The starting design is a 124-residue nanobody set against a ThiS family protein from Pelotomaculum.

Target: MGSEPASPITVKFKSYVTPSEHVEGFESGKEFPLKLRAAITLEELVQQLFSKNRNHIGFKVVNGKVVKDKVLSDGDLIEIYRLMGGG

Starting nanobody: QVQLVESGGGSVQAGGSLRLSCAASGSTYSILYMAWFRQAPGKGREGVAVIGGGTTYADAVKGRFTISQDNAKNTLYLQMNSLKPEDTAMYYCAATTSDDPGGRWYDPGNWDYWGQGTQVTVSS

Predicted starting complex, target first:
């Protein structure tokens, strides 16, 4: 038995790596709101945004914490950093 | 821009099963909800099932059809069991990127993107 579909979420997204997909509102290093489906994970989002350049990502931060993955919640702050910046 | 391509349609005898697939490509991060619709000859396009964190089904298919998705592969599925001749129709995959279709998910006008359809034929 299925449940009613959940509402979309809005996250705060900032990335120093340019997505390989076109993303309206994106500017490198600038935070902007991004509307996403309910229950999307960070790894799913990264795969969908950076499909051709995921290997340029150094690390990912959600709400100030470096993570490998997370089921994203409304209001989450997401930051994507370049691999080379890890020096 | 999102593109949707259905597959898995075919002919089957009543009581049989089929599994439909819908491959999504393009700006898939922007997809908020996905659904299956169907259209029988001479009839309007009607909602079958919707998924977006949860699921809802048309009464006619509850307990027989299951909508699911594999987000890593950007693929939507419809498992159709206990098929009846009345299930004969062209089946369409749909997606919305703008807003929640709400309680009117079954209305084709609330969906932004559509596939070309895949034919399902159920014989006695």
């Amino acid at each position: 038995m299925g449940s009613e579909p959940a509402s979309p979420i809005t996250v705060k997204f900032k990335s120093y790596v340019t997505p390989s997909e076109h993303v309206e509102g994106f500017e490198s290093g600038k935070e902007f709101p991004l509307k996403l489906r309910a229950a999307i994970t960070l790894e799913e989002l990264v795969q969908q945004l950076f499909s051709k350049n995921r290997n340029h990502i150094g690390f990912k931060v959600v709400n100030g914490k470096v993570v490998k993955d997370k089921v994203l919640s409304d209001g989450d702050l997401i930051e994507i950093y370049r691999l080379m910046g890890g020096g | 821009q999102v593109q949707l391509v259905e597959s898995g349609g075919g002919s089957v005898q009543a009581g049989g099963s089929l599994r439909l697939s819908c491959a999504a490509s393009g700006s898939t991060y922007s997809i908020l909800y996905m659904a299956w619709f169907r259209q029988a000859p001479g009839k309007g396009r009607e909602g079958v099932a919707v998924i977006g964190g949860g699921t809802t089904y048309a009464d006619a298919v509850k307990g027989r059809f299951t909508i699911s998705q594999d987000n890593a592969k950007n693929t939507l599925y419809l498992q159709m069991n206990s098929l009846k001749p009345e299930d004969t129709a062209m089946y369409y995959c749909a997606a919305t990127t703008s807003d929640d279709p709400g309680g009117r998910w079954y209305d084709p006008g609330n969906w932004d993107y559509w596939g070309q359809g895949t034919q399902v034929t159920v014989s006695s």

Numbering runs sequentially along each chain, not by an antibody scheme. Every structure and binding effect here is a computed prediction rather than a measurement.

In CDR1, Y29 rests on target V23, L34 and L49 and hydrogen-bonds to the backbone of target H22, while L32 lies against target P8, K35 and L36. Nanobody Y33, V50, G52 and T55 follow the target's N-terminal loop. In CDR3, S98 and D99 hold target K35, and framework N71, A72 and N74 reach the target's helix. Each trial makes substitutions in the incumbent, the best design so far.

Q: What happens with T28I, D99Y, D100E and W111Y together?

A: The model rates this design more likely to bind, and it becomes the incumbent. T28 only grazed target Q48, whereas the larger, nonpolar I28 packs against it. Position 99 gives up its salt bridge to target K35, nanobody N74 loses its hydrogen bond to target Q48, and E100 and Y111 make no lasting contact. Better packing may outweigh the losses, but no substitution can be credited alone.

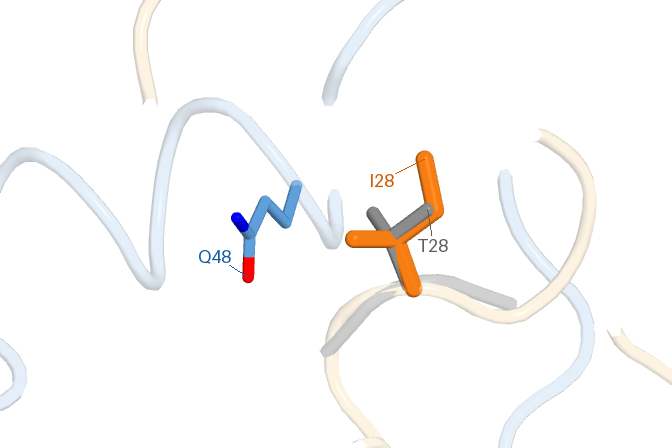
T28I beside target Q48, with the old side chain gray, the new one orange and target residues blue. Each close-up shows one of several predicted models, with close polar atoms joined by dashes; some don't hold up in repeat predictions, and the text doesn't count them.

Q: How do Y29S, Y33F, T56I and Y99S fare?

A: Binding becomes much less likely, by the model, which cannot place the variant with confidence. Serine probably cannot fill Y29's hydrophobic site, and F33 lacks the hydroxyl with which Y33 could bond to the target A6 backbone. T56 had a backbone partner too, target S3.

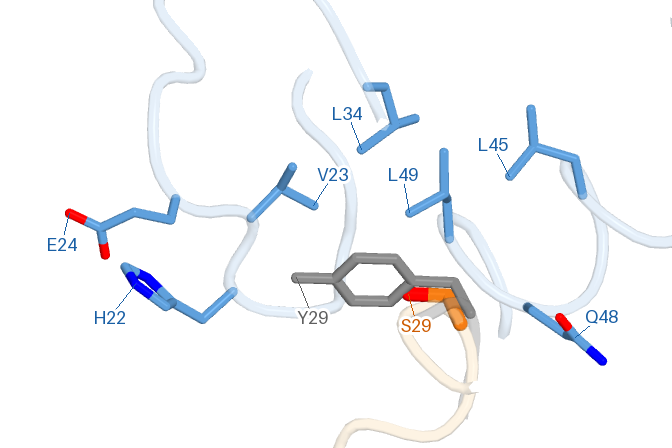
Y29S, laid onto the incumbent's pose, near target H22, V23, L34 and L49.

Q: What does S30R do alone?

A: The predicted likelihood of binding is about unchanged, so the incumbent stays. Neither serine nor arginine at this CDR1 position keeps hold of the target.

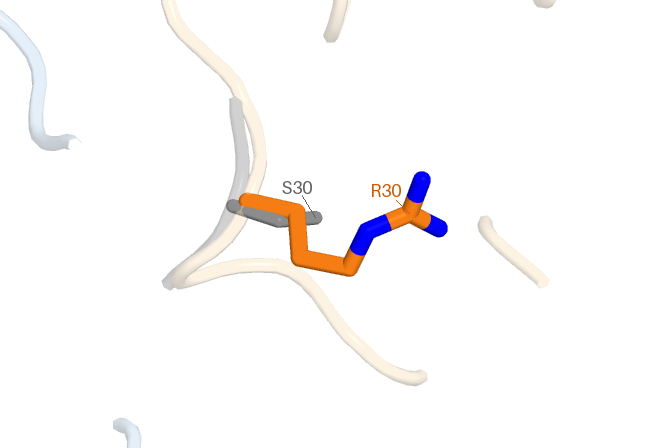
S30R, with no target residue close enough to draw.

Q: And Y29T, L32I, Y33F and Y99E?

A: This variant is far less likely to bind, by the model, and has no reliable pose. Threonine is much shorter than Y29, and isoleucine branches closer to the backbone than L32. Both may spoil CDR1's fit, though their effects cannot be separated from the others.

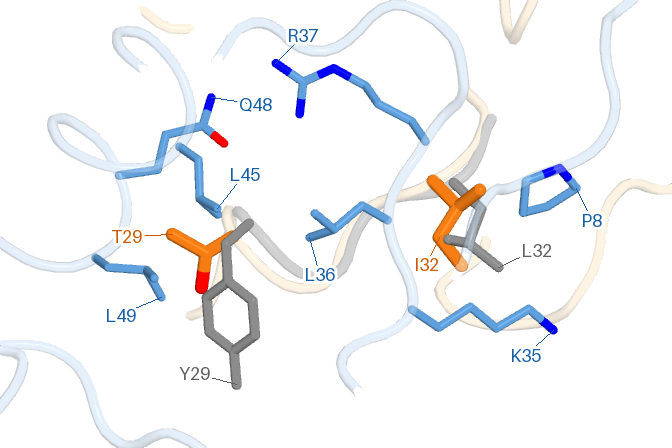
Y29T and L32I, laid onto the incumbent's pose, near target P8, K35, L36 and L49.

Q: What of Y29W, L32I, Y57K and Y99N?

A: The model finds binding much less likely. W29 spreads over target E21, H22, V23, Q48 and L49, but loses tyrosine's hydrogen bond and its contact with target L34. I32 no longer reaches target L36. New contacts along the N-terminal loop, including K57 on target G2, do not compensate, suggesting that fit against the target's strand matters more.

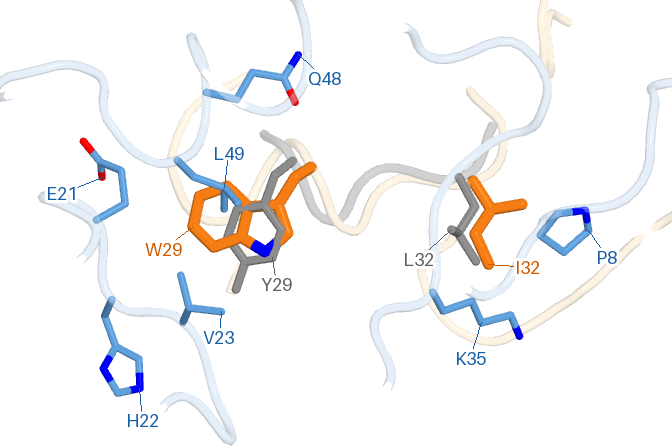
Y29W and L32I among target P8, H22, V23, K35 and L49.

Q: Where do Y33L, T96S, G102N and D112N lead?

A: To a design the model considers more likely to bind, our new incumbent. L33 keeps target P5 but releases target A6 and P8. Meanwhile Y99 packs on target P8, P101 meets target S7, and E100 forms a salt bridge with target K35. The smaller leucine may let CDR3 settle closer, although N102, which brushes target E4, or the noncontacting S96 and N112 could also contribute.

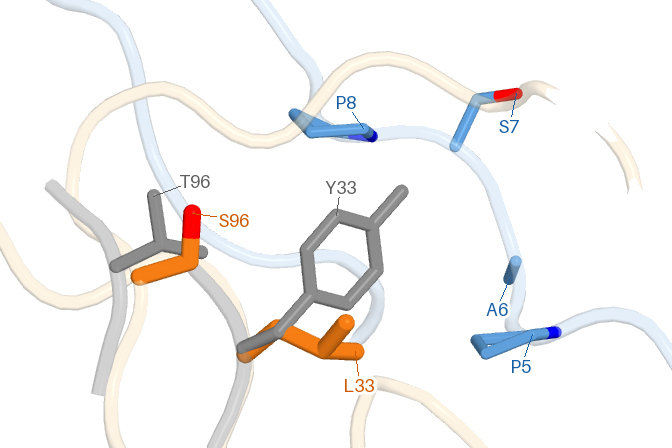
Y33L and T96S with target P5, A6, S7 and P8.

Q: What follows from G52R by itself?

A: Predicted binding becomes far less likely. G52 made a backbone-to-backbone hydrogen bond with target A6. R52 still bonds to that backbone and adds packing on target P5 and A6, so the contacts alone do not explain the drop. Perhaps this close approach needs glycine's small size or flexibility.

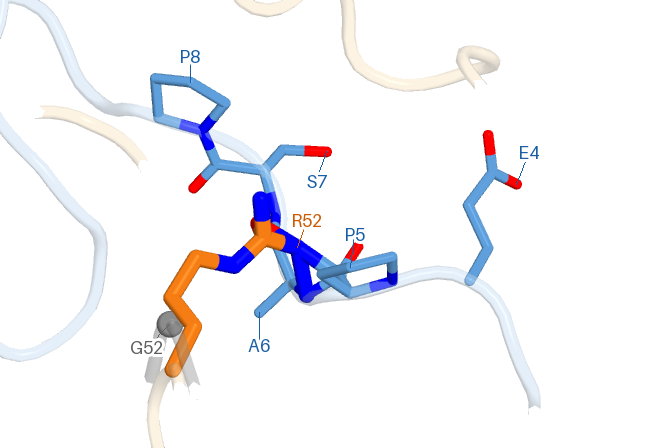
G52R beside target E4, P5, A6, S7 and P8.

Q: Suppose we combine G26F, L32R, V50E and Y99F?

A: By the model, the result is much less likely to bind, with no dependable pose. Charges replace L32 and V50, which lay on target P8 and P5 respectively, and burying charge against proline is usually costly. F99 also lacks the hydroxyl that Y99 could offer target E4, its hydrogen-bond partner in the incumbent.

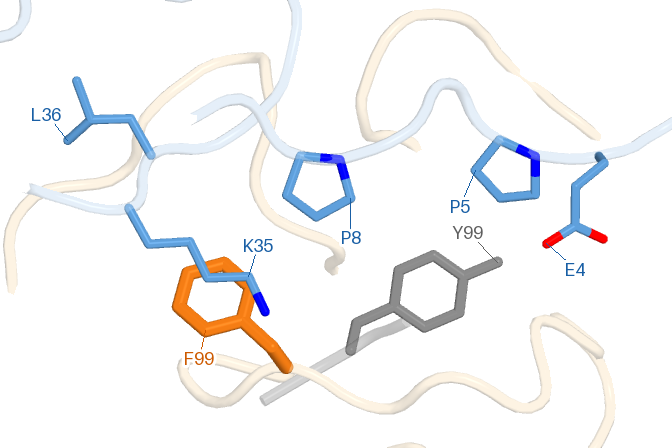
Y99F, laid onto the incumbent's pose, near target E4, P5 and P8.

Q: How about L32I, L33E, P101D and R104Y?

A: The modelled chance of binding falls sharply, and the pose is uncertain. Acids replace L33, which touched target P5, and P101, which touched target S7 and P8. This largely nonpolar stretch plausibly suits them poorly.

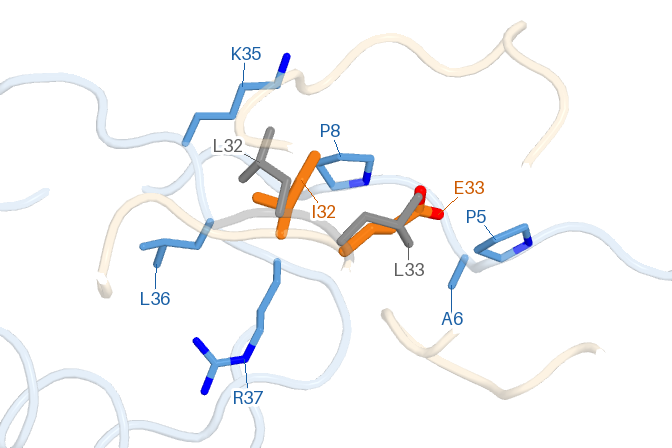
L32I and L33E, laid onto the incumbent's pose, near target P5, P8, K35 and L36.

Q: What do L32F, V50Y, G52K and G53S bring?

A: A variant far less likely to bind, by the model, and without a convincing placement. Every substitution adds bulk beside the target's N-terminal loop, so crowding is a reasonable guess. G52K also removes the glycine that arginine failed to replace.

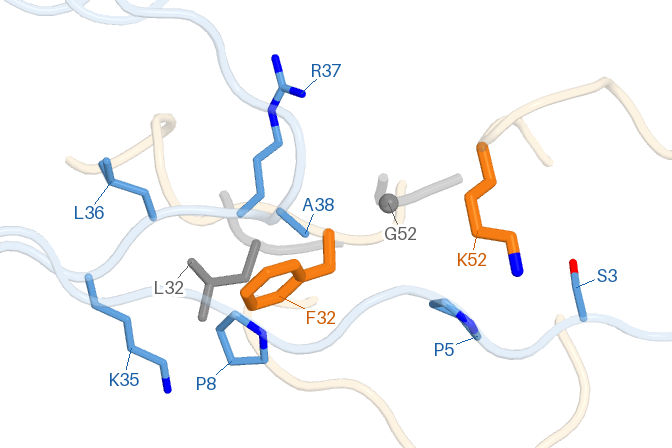
L32F and G52K near target P5, P8, K35 and L36.

Q: What does S30R do in the present incumbent?

A: This time the model makes binding more likely, and R30 is carried forward. Position 30 still has no stable contact with the target, so the contacts do not explain the gain. Given the earlier neutral result, it may depend on the intervening substitutions or reflect variation between predictions.

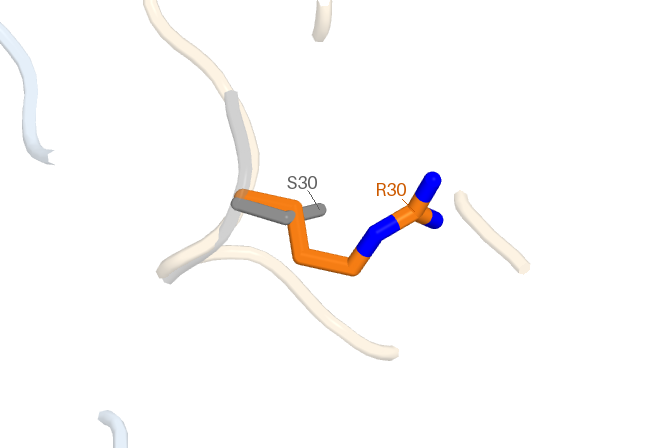
S30R, with no target residue within drawing distance.

Q: How do L32D, T56L, E100D and P101K play out?

A: They leave the design much less likely to bind in the model. D32 gains a salt bridge with target K35 but loses target L36, while the shorter D100 lets go of that lysine. L56 trades a hydrogen bond for packing, and K101 slips off target P8. Despite new backbone bonds elsewhere, G52 and G103 lose theirs to target A6 and E4. The new salt bridge seems a poor exchange.

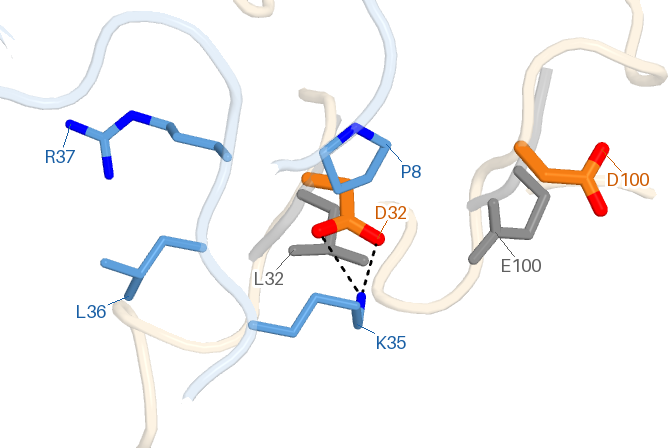
L32D and E100D with target P8, K35, L36 and R37.

Q: What about L32A, G52I, P101G and G103M?

A: The model judges binding far less likely and settles on no trustworthy pose. Positions 32 and 101 shed side-chain surface that covered target P8. Positions 52 and 103 gain bulk where glycine backbones bonded to the target. Either change could be damaging.

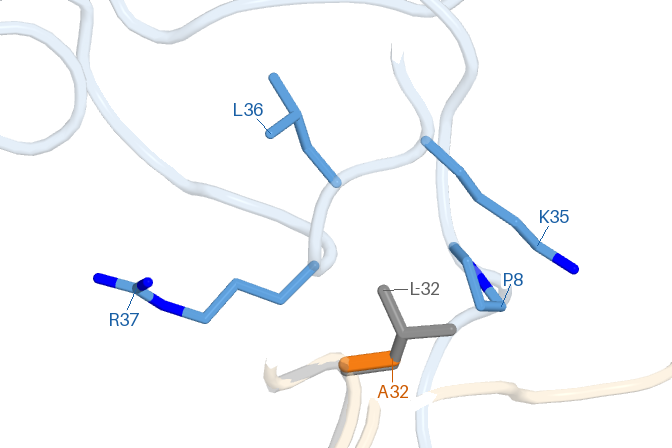
L32A, laid onto the incumbent's pose, near target P8, K35, L36 and R37.

Q: What comes of L33D, G52P, T55V and R104L?

A: Binding is predicted to be much less likely. D33 only skims target P5, and P52, having no backbone NH, loses the bond to target A6. Y99 gains a hydrogen bond to target S7, but P101 leaves that residue and G103 releases target E4. The grip on the loop appears to loosen.

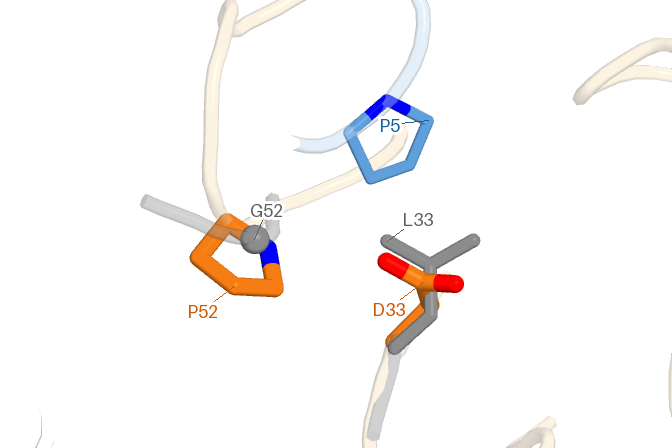
G52P and L33D beside target P5.

Q: And T55R on its own?

A: The design is about as likely to bind as before, by the model, and T55 is kept. Although T55 touched the target at the start, it has no persistent contact in the incumbent, and neither does arginine.

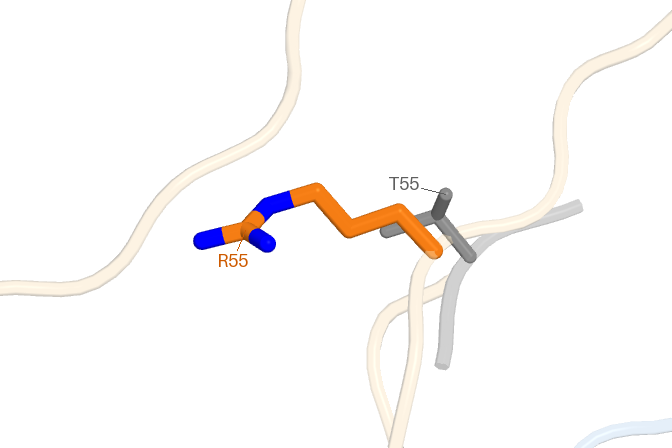
T55R, with no target residue near enough to show.

Q: How does the design respond to L32V, G52E, Y99S and G103S?

A: Its predicted chance of binding drops steeply, and no firm pose emerges. Valine shortens L32, serine removes the Y99 ring from target P5 and P8, and both backbone-bonding glycines acquire side chains. G52E is a suspect, given G52R, but is not isolated here.

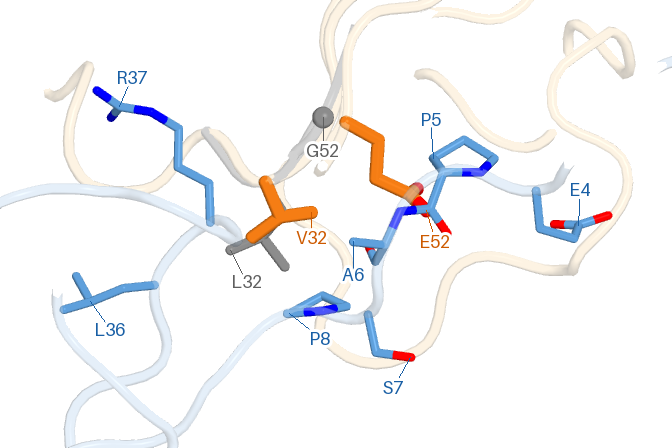
L32V and G52E, laid onto the incumbent's pose, near target P5, A6, P8 and L36.

Q: What happens with L32K, V50I, G52V and Y57I?

A: The model calls this variant far less likely to bind and is unsure where it sits. K32 would bring a positive charge near target K35 and R37, while branched V52 may obstruct the approach to target A6.

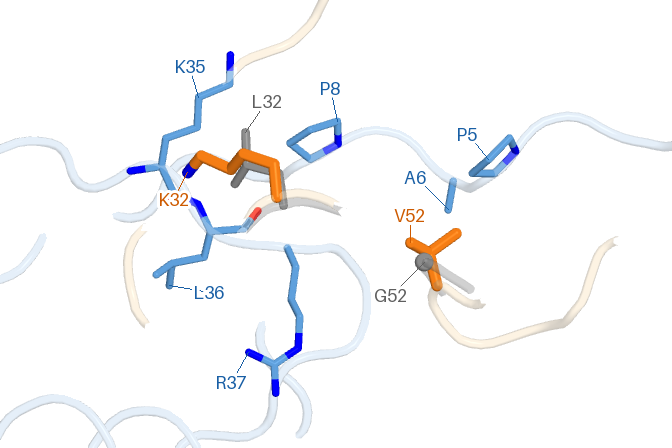
L32K and G52V, laid onto the incumbent's pose, near target A6, P8, K35 and R37.

The best design overall emerges from the second S30R trial. It carries T28I, S30R, Y33L, T96S, D99Y, D100E, G102N, W111Y and D112N. The model is confident of its interface and rates it far more likely to bind than the start.

Final nanobody: QVQLVESGGGSVQAGGSLRLSCAASGSIYRILLMAWFRQAPGKGREGVAVIGGGTTYADAVKGRFTISQDNAKNTLYLQMNSLKPEDTAMYYCAASTSYEPNGRWYDPGNYNYWGQGTQVTVSS

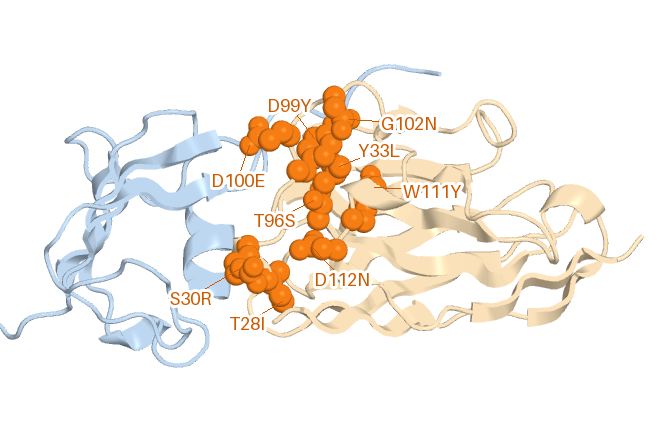
The final complex, with the target pale blue, the nanobody pale orange and side chains that differ from the start as orange spheres.

For this target, the predictions favor close nonpolar packing supported by backbone hydrogen bonds. They favor tyrosine at nanobody position 29, against target V23, L34 and L49, and leucine at 32, against target P8, K35 and L36. Every variant replacing either fared much worse, though always alongside other substitutions. The clearest single lesson is glycine at 52, bonded to target A6.

Around target P5 and P8, the favored nanobody residues are hydrophobic or aromatic: L33, V50, Y99, P101 and W105. Nanobody I28 packs on target Q48, and polar links join T56 to target S3, Y99 and G103 to target E4, E100 to target K35, and N71 to target R37 and E44. Positions 30 and 55 tolerate arginine. The predictions argue against charges on the proline-facing surface, a side chain at 52, and giving up the fit of Y29 or L32 for extra contacts elsewhere.